# Editing a nanobody against a DksA/TraR zinc finger protein

The target is a zinc finger DksA/TraR C4-type domain-containing protein from Burkholderiales.

Target sequence: MSATLHPDPGLLATGVVHVDELKARLLARARELMAQDAVLRERLASQQSVTTNTFVAGTEGACATEADDEVIALLRHEQDELRAVQDALTRLAEGTYGACLECDEPIGAMRLSVLPEAALCVGCQGMAEHRAGHQASR

Starting nanobody, numbered sequentially along the chain: QVQLVESGGGLVQAGGSLRLSCAASGSDISDYGIGWYRQAPGKQRDFLAVIFTSGFTNYADSVKGRFTISRDNAKNTAYLQMNSLKVEDTAVYYCAARERGSIPPSYWGQGTQVTVSS

Backbone model:
């Protein structure tokens, strides 16, 4: 251990975090998600137009309804991811990026390399997923 | 409900050093992540450094290697050691306290002026 190099523990004590690269990836991901949101909303509007214009009945109406539900679910997923990306960008601007929101321990360079929008360390993420799985319909 | 008061600002020549203090009252500083920020006239407030409740630190690239954040829980005070000061470091410096789970800091000091002359 070399206390003279870094007397205070920092995020880099667990690995190298290339913040500028991660910020660029987050910005690019936000642009991708906003573009995908526009595509999904246009697809939903087109599907609703076909549904009102269609064929009575039955099977096609049911199929169109299922397609609308799938697009709506995709929109929710993309919006959740966009929020996470935007929150990560806010954490970068506020200087708190890289620390777990639950325990204040480092999230870890490896996890941030794979998932720059991560708000929780692996341990706290696992606990949150366990609770969400247990209370899935909350 | 912590109150924060910055001190240690002033006029300094380029290349010089200053140490800013952030004295906390009303609550233990150890319960908060403590950050330092600065704002030059007409500019947005910039993040400089943070020390988390865990003891880990983070620095903005513009000050990494020149500035060091620390805290002394017994004195209920956080510090920002600023070395190799440049004219562009001229600003009002603020400390702020962040509760766990909060993205923006909840409590801010009133600021201390640092002026770096060439």
């Amino acid at each position: 251990m070399s206390a003279t190099l870094h007397p205070d523990p920092g995020l880099l004590a667990t690995g190298v975090v290339h913040v500028d690269e991660l910020k660029a990836r987050l910005l690019a991901r936000a642009r991708e998600l906003m573009a995908q949101d526009a595509v999904l909303r246009e697809r939903l509007a087109s599907q609703q137009s076909v549904t009102t214009n269609t064929f009575v009945a039955g099977t096609e109406g049911a199929c169109a309804t299922e397609a609308d539900d799938e697009v709506i679910a995709l929109l929710r997923h993309e919006q959740d991811e966009l929020r996470a990306v935007q929150d990560a960008l806010t954490r970068l601007a506020e200087g708190t990026y890289g620390a777990c929101l639950e325990c204040d321990e480092p999230i870890g360079a490896m996890r941030l390399s794979v998932l720059p929008e991560a708000a929780l360390c692996v341990g706290c993420q696992g606990m949150a997923e366990h609770r969400a799985g247990h209370q899935a319909s909350r | 409900q912590v109150q924060l008061v910055e001190s240690g600002g002033g006029l300094v020549q380029a290349g010089g050093s200053l140490r800013l203090s952030c004295a906390a009252s009303g609550s233990d500083i150890s319960d908060y992540g403590i950050g330092w920020y600065r704002q030059a006239p007409g500019k947005q407030r910039d993040f400089l450094a943070v020390i988390f409740t865990s003891g880990f630190t983070n620095y903005a690239d513009s000050v990494k290697g020149r500035f060091t954040i620390s805290r002394d829980n017994a004195k209920n005070t956080a510090y920002l050691q600023m070395n190799s000061l440049k004219v562009e470091d001229t600003a009002v410096y603020y400390c702020a306290a962040r509760e766990r789970g909060s993205i923006p800091p909840s409590y801010w000091g009133q600021g201390t002026q640092v002026t770096v002359s060439s």

Every structure and binding effect described here is computed, not measured.

## Round 1: What do F56W, R98A and P105S do together?

The trio is predicted to be strongly deleterious. In the starting design, F56 in CDR2 rests against target P9 and P106. In CDR3, R98 lies against target T96 and forms a salt bridge with target D104, while P105 grazes target E94. The variant has no reliable pose. Alanine cannot make that salt bridge, but the edits' separate effects are unknown.

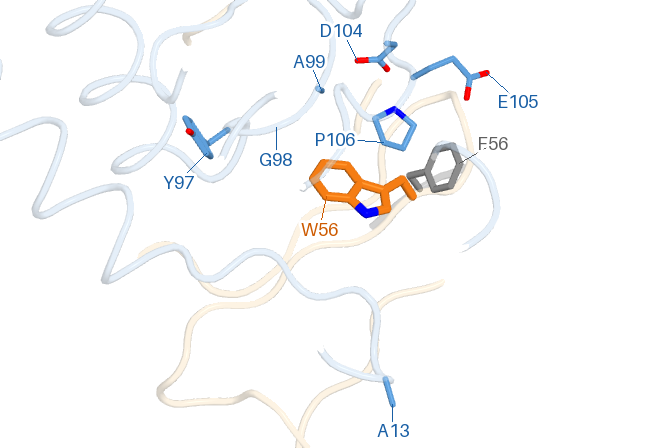
F56W near target A99, D104 and P106, with the old side chain gray, the new one orange and target residues blue. In every panel, a dashed line is a polar contact in that particular model; some don't hold up in repeat predictions, and the text doesn't count them.

## Round 2: How does R98Y fare?

R98Y ranks far worse than the start and yields no dependable pose. Tyrosine can stack and form hydrogen bonds, but it has no positive charge to offer target D104, which probably contributes to the drop.

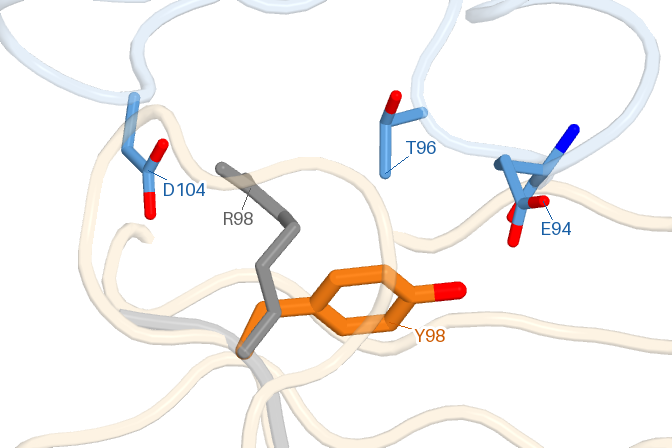
R98Y laid onto the earlier pose, beside target E94, T96 and D104.

## Round 3: What happens with F52H?

Predicted binding is sharply reduced. F52 in CDR2 sits against target T96, A99 and D104, and with histidine the complex cannot be placed with confidence. A polar ring may suit this spot less well than a hydrocarbon side chain.

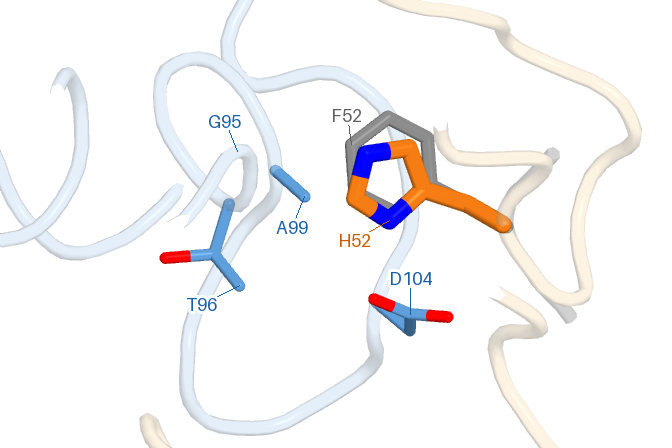
F52H with target G95, T96, A99 and D104.

## Round 4: What about R98P?

The predicted effect is strongly negative, with no trustworthy pose. Proline cannot pair with target D104 as arginine does, and it may also distort the base of CDR3.

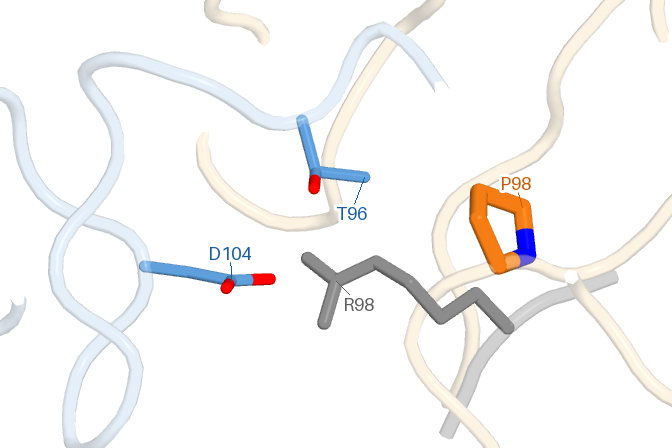
R98P laid onto the earlier pose, near target T96 and D104.

## Round 5: What does G55F do?

G55F ranks worse, and its pose is uncertain. G55 in CDR2 has no steady contact with the target, so contacts don't explain the result. The loop may need glycine's backbone freedom to turn.

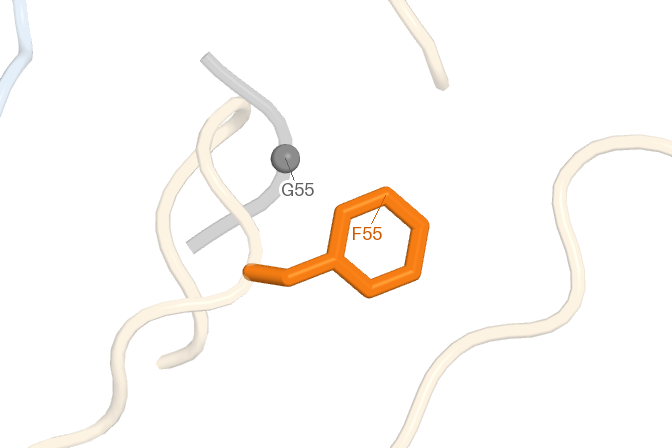
G55F, with no target residue close enough to draw.

## Round 6: How do V50N, S54Y and P104R fare?

This combination is predicted to be deleterious and gives no reliable pose. In the current lead, still the starting design, V50 in CDR2 only brushes target G95, and P104 in CDR3 only brushes target E94. S54 in CDR2 nestles against target D104 and hydrogen-bonds to its backbone. Tyrosine might crowd that spot, though any of the edits could be responsible.

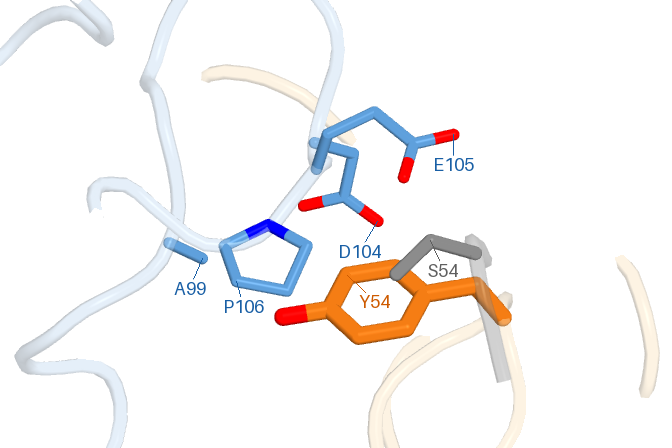
S54Y near target A99, D104, E105 and P106.

## Round 7: What comes of F56I with P105A?

Predicted binding is improved, and the pair enters the current lead. I56 keeps the contact with target P106 and trades target P9 for L11. Where the binder's P105 only grazed target E94, A105 makes a backbone hydrogen bond to it, plausibly because alanine has the amide hydrogen that proline lacks.

Framework Y37 also settles against target E94, while binder T53 and S54 lose part of their hold on target D104. Neither edit can be credited alone.

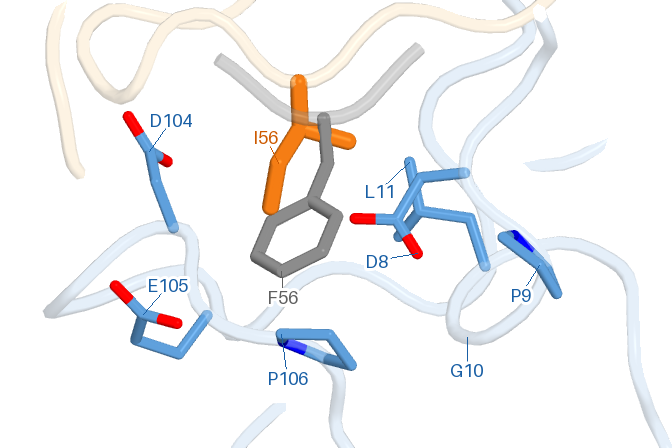
F56I with target P9, L11 and P106.

## Round 8: What is the effect of R100N?

R100N ranks far worse than the current lead. R100 in CDR3 lies against target E102, and the asparagine variant has no dependable pose. A long, positive side chain probably suits this acidic loop better than a short, neutral one.

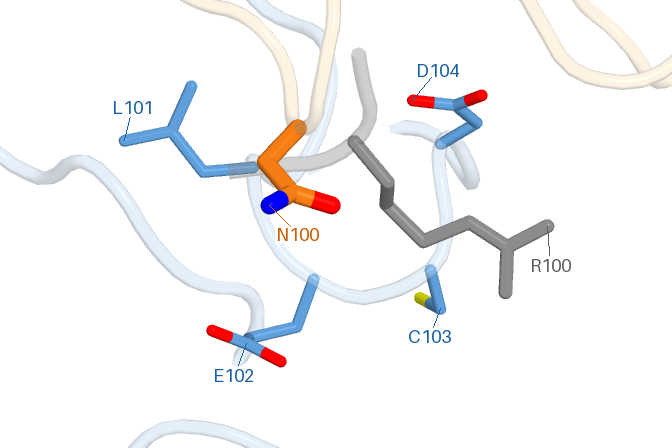
R100N laid onto the earlier pose, near target L101, E102, C103 and D104.

## Round 9: How does F52L compare?

F52L is predicted to be beneficial and is carried forward. Phenylalanine touches target L11, T96, A99 and D104, whereas leucine keeps only D104. However, binder T53 regains its backbone hydrogen bond to target D104, and binder S54 again rests against that residue and bonds to its backbone.

Leucine stays nonpolar, unlike the histidine of round 3, and its smaller bulk may let CDR2 seat more closely. A side chain can give up contacts of its own while its neighbors gain.

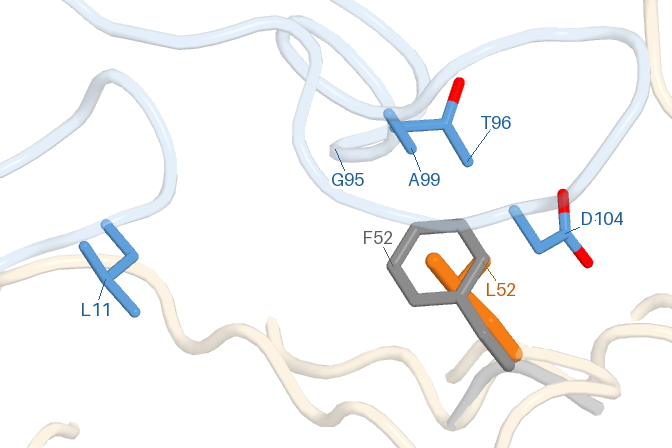
F52L with target L11, T96, A99 and D104.

## Round 10: What does I56W do?

The predicted effect is positive, so W56 joins the current lead. I56 by now touches target L12 and P106. Tryptophan keeps P106 and spreads across target T96 and A99, which binder position 52 left in round 9. Its broad ring may fill that vacancy.

The pose also shifts, and binder R98 gains a salt bridge with target E94, so the benefit may not be purely local. Round 1 included W56 too, but alongside other edits and with F52 still present.

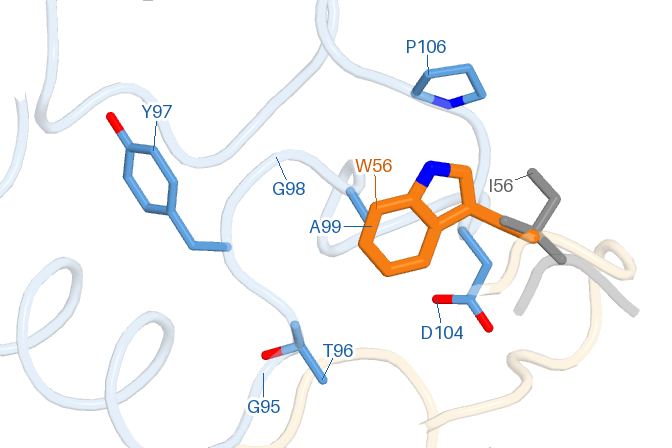
I56W with target T96, A99, D104 and P106.

## Round 11: What follows from S54G?

S54G ranks worse. Serine fits against target D104 and hydrogen-bonds to its backbone, whereas glycine hardly reaches it. Binder R98 and R100 both gain salt bridges with target D104, although R98 leaves target E94 and T96 and R100 loses its close packing. The new charge pairs apparently do not make up for what is lost.

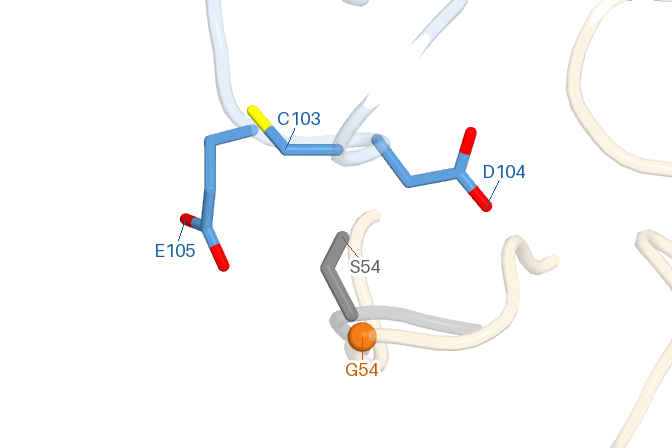
S54G beside target C103, D104 and E105.

## Round 12: What do S102R, I103L and P104I do together?

These CDR3 edits are predicted to be beneficial, and all pass into the current lead. R102, like the serine before it, only skims target L101. L103 lies on the same helical patch as isoleucine did, formed by target D87, T90 and R91. The clearest local change is binder I104, which presses against target E94 where proline only brushed T90 and E94.

Elsewhere, binder R98 moves its salt bridge from target E94 back to D104. Binder Y37 swaps packing and a bond to E94's backbone for a bond to its side chain. Better coverage of E94 by I104 may help, but no variant isolates it.

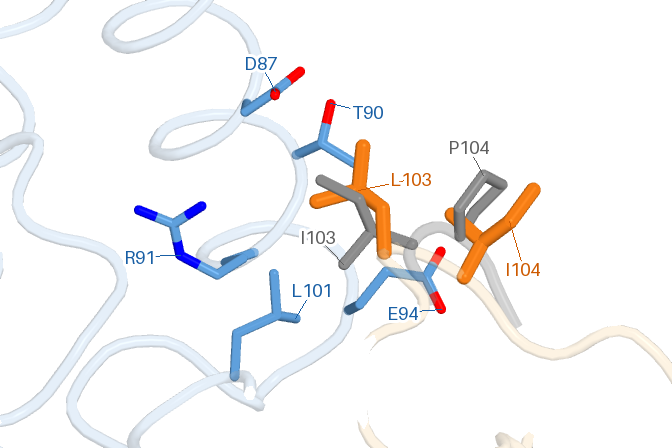
I103L and P104I with target D87, T90, R91 and E94.

## Round 13: How do L52Y, G101V and L103I fare?

Predicted binding is greatly reduced, and no reliable pose emerges. In the current lead, L52 touches target D104, G101 in CDR3 makes a backbone-to-backbone hydrogen bond with target L101, and L103 covers target D87, T90 and R91. Earlier leads accommodate I103, so suspicion falls more on tyrosine's polar bulk or valine's restriction of the backbone. The round cannot separate them.

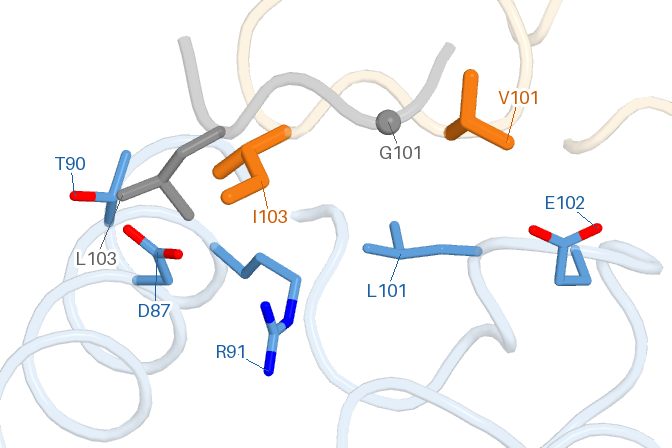
L103I and G101V near target D87, T90, R91, L101 and E102.

## Round 14: What does R98Y do in this background?

R98Y ranks worse than the current lead, a milder drop than in round 2. This time tyrosine has a defined place, lying against target E94 and T96 and hydrogen-bonding to E94's side chain and backbone. Binder Y37 gains a bond to that backbone too, and W56 picks up target P106.

The salt bridge to target D104 is gone, however, as is binder R100's contact with that residue. The charge pairing seems to be worth more than the added neutral contacts.

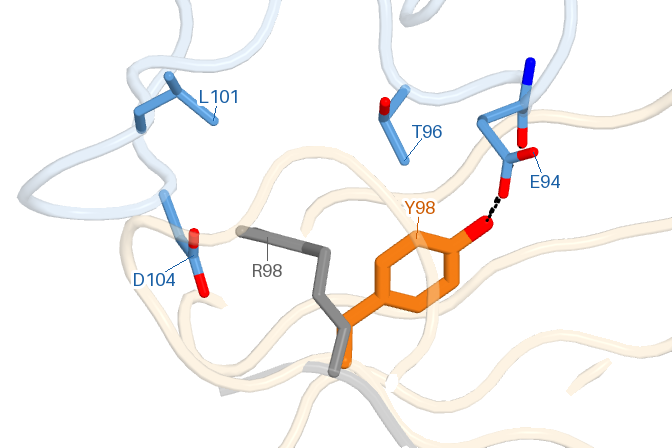
R98Y with target E94, T96, L101 and D104.

## Round 15: What comes of S54D, W56I and I104S?

The predicted effect is strongly negative, leaving the pose uncertain. In the current lead, S54 sits against target D104 and E105, W56 covers target T96 and A99, and I104 meets target E94. Aspartate would bring a negative charge next to acidic residues, while the other edits shrink contacting side chains. Each could contribute.

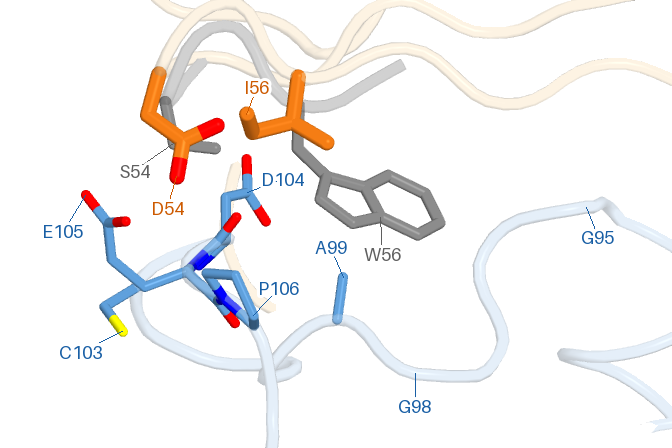
W56I and S54D laid onto the earlier pose, near target A99, D104, E105 and P106.

## Round 16: What happens with N58D?

N58D is predicted to be strongly deleterious and has no trustworthy pose. N58 in CDR2 hydrogen-bonds to the backbone of target G95. Aspartate is nearly the same shape, but it cannot donate a hydrogen bond to a backbone carbonyl and it adds negative charge near an acidic surface. Either could explain the loss.

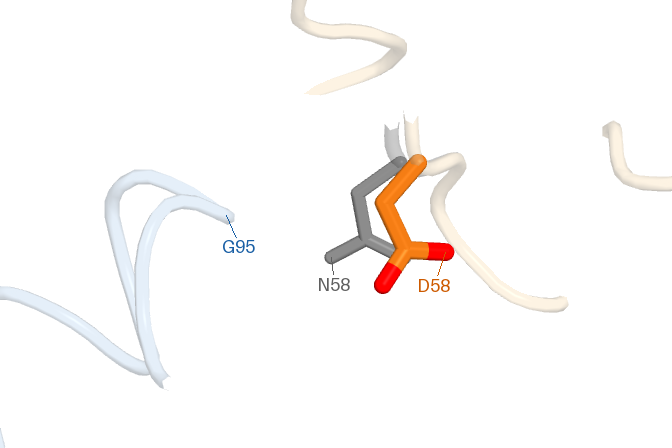
N58D beside target G95.

## Round 17: How does W56F compare?

Predicted binding is essentially unchanged, and the current lead keeps W56. Tryptophan touches target T96 and A99, while phenylalanine touches target G98 and A99. Either aromatic ring seems able to cover this stretch of loop.

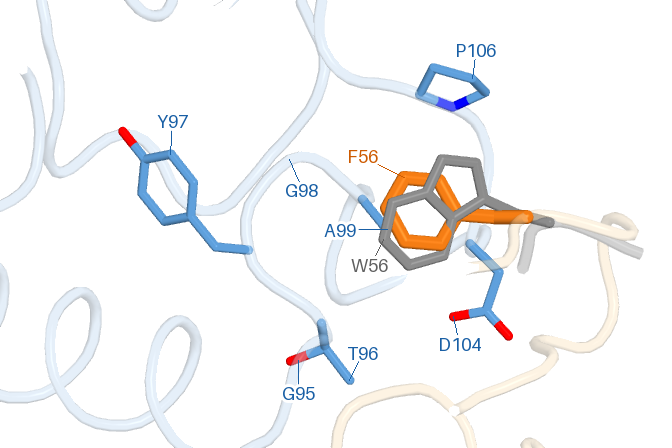
W56F with target T96, G98, A99 and P106.

## Round 18: What do L52T and L103W do together?

The pair ranks far worse, with no dependable pose, and is not kept. Threonine is shorter and more polar than the leucine that meets target D104. Tryptophan is much larger than the leucine lying on target D87, T90 and R91. Lost packing and crowding are both plausible, and neither is tested alone.

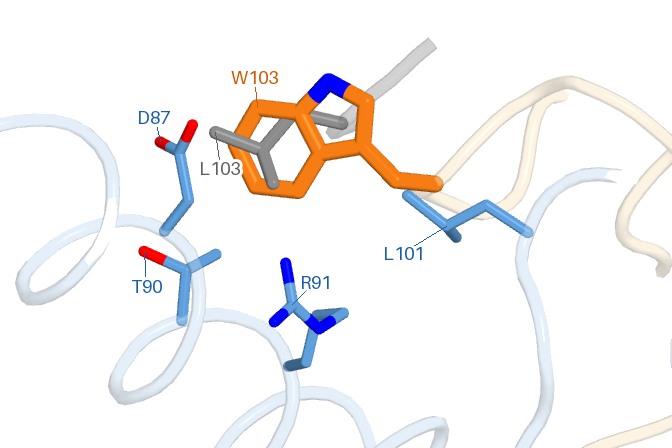
L103W near target D87, T90, R91 and L101.

## What does this target want from a binder?

The best design is the one from round 12, which ranks far better than the start and has a confidently predicted interface. It carries F52L, F56W, S102R, I103L, P104I and P105A.

Final sequence: QVQLVESGGGLVQAGGSLRLSCAASGSDISDYGIGWYRQAPGKQRDFLAVILTSGWTNYADSVKGRFTISRDNAKNTAYLQMNSLKVEDTAVYYCAARERGRLIASYWGQGTQVTVSS

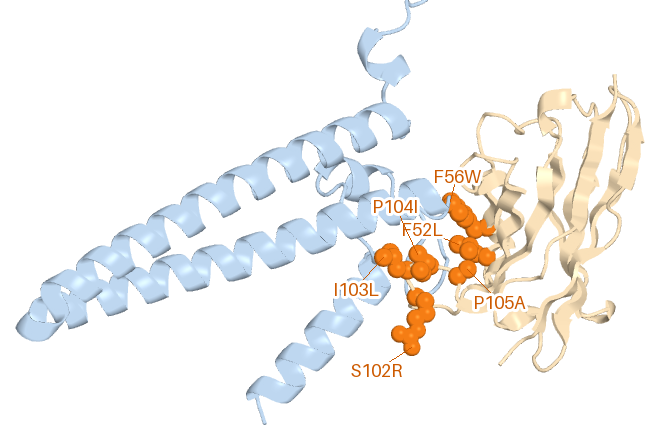
The whole final complex, with the target pale blue, the binder pale orange and side chains that differ from the start as orange spheres.

The predictions favor a binder that surrounds target D104. The binder's L52 supplies modest nonpolar bulk, T53 and S54 supply hydrogen bonds, R98 forms a salt bridge, and R100 lies along target C103 and D104. Nearby, an aromatic ring at binder position 56 covers the loop around target A99. Binder N58 and G101 bond to the backbones of target G95 and L101, respectively.

On the target's helix, the favored design places aliphatic side chains, with L103 against D87, T90 and R91 and I104 against E94. Framework Y37 and F47 complete the hold on target E94. The binder's R102, L103, I104 and A105 all arrive in combined edits, so their individual value is uncertain.

The predictions disfavor replacing the binder's arginines at 98 and 100 with the neutral residues tried, and they disfavor histidine at 52, glycine at 54, phenylalanine at 55 and aspartate at 58. Overall, they favor positive charge and compact hydrogen-bond donors facing the acidic loop, with nonpolar side chains sized to leave those bonds intact.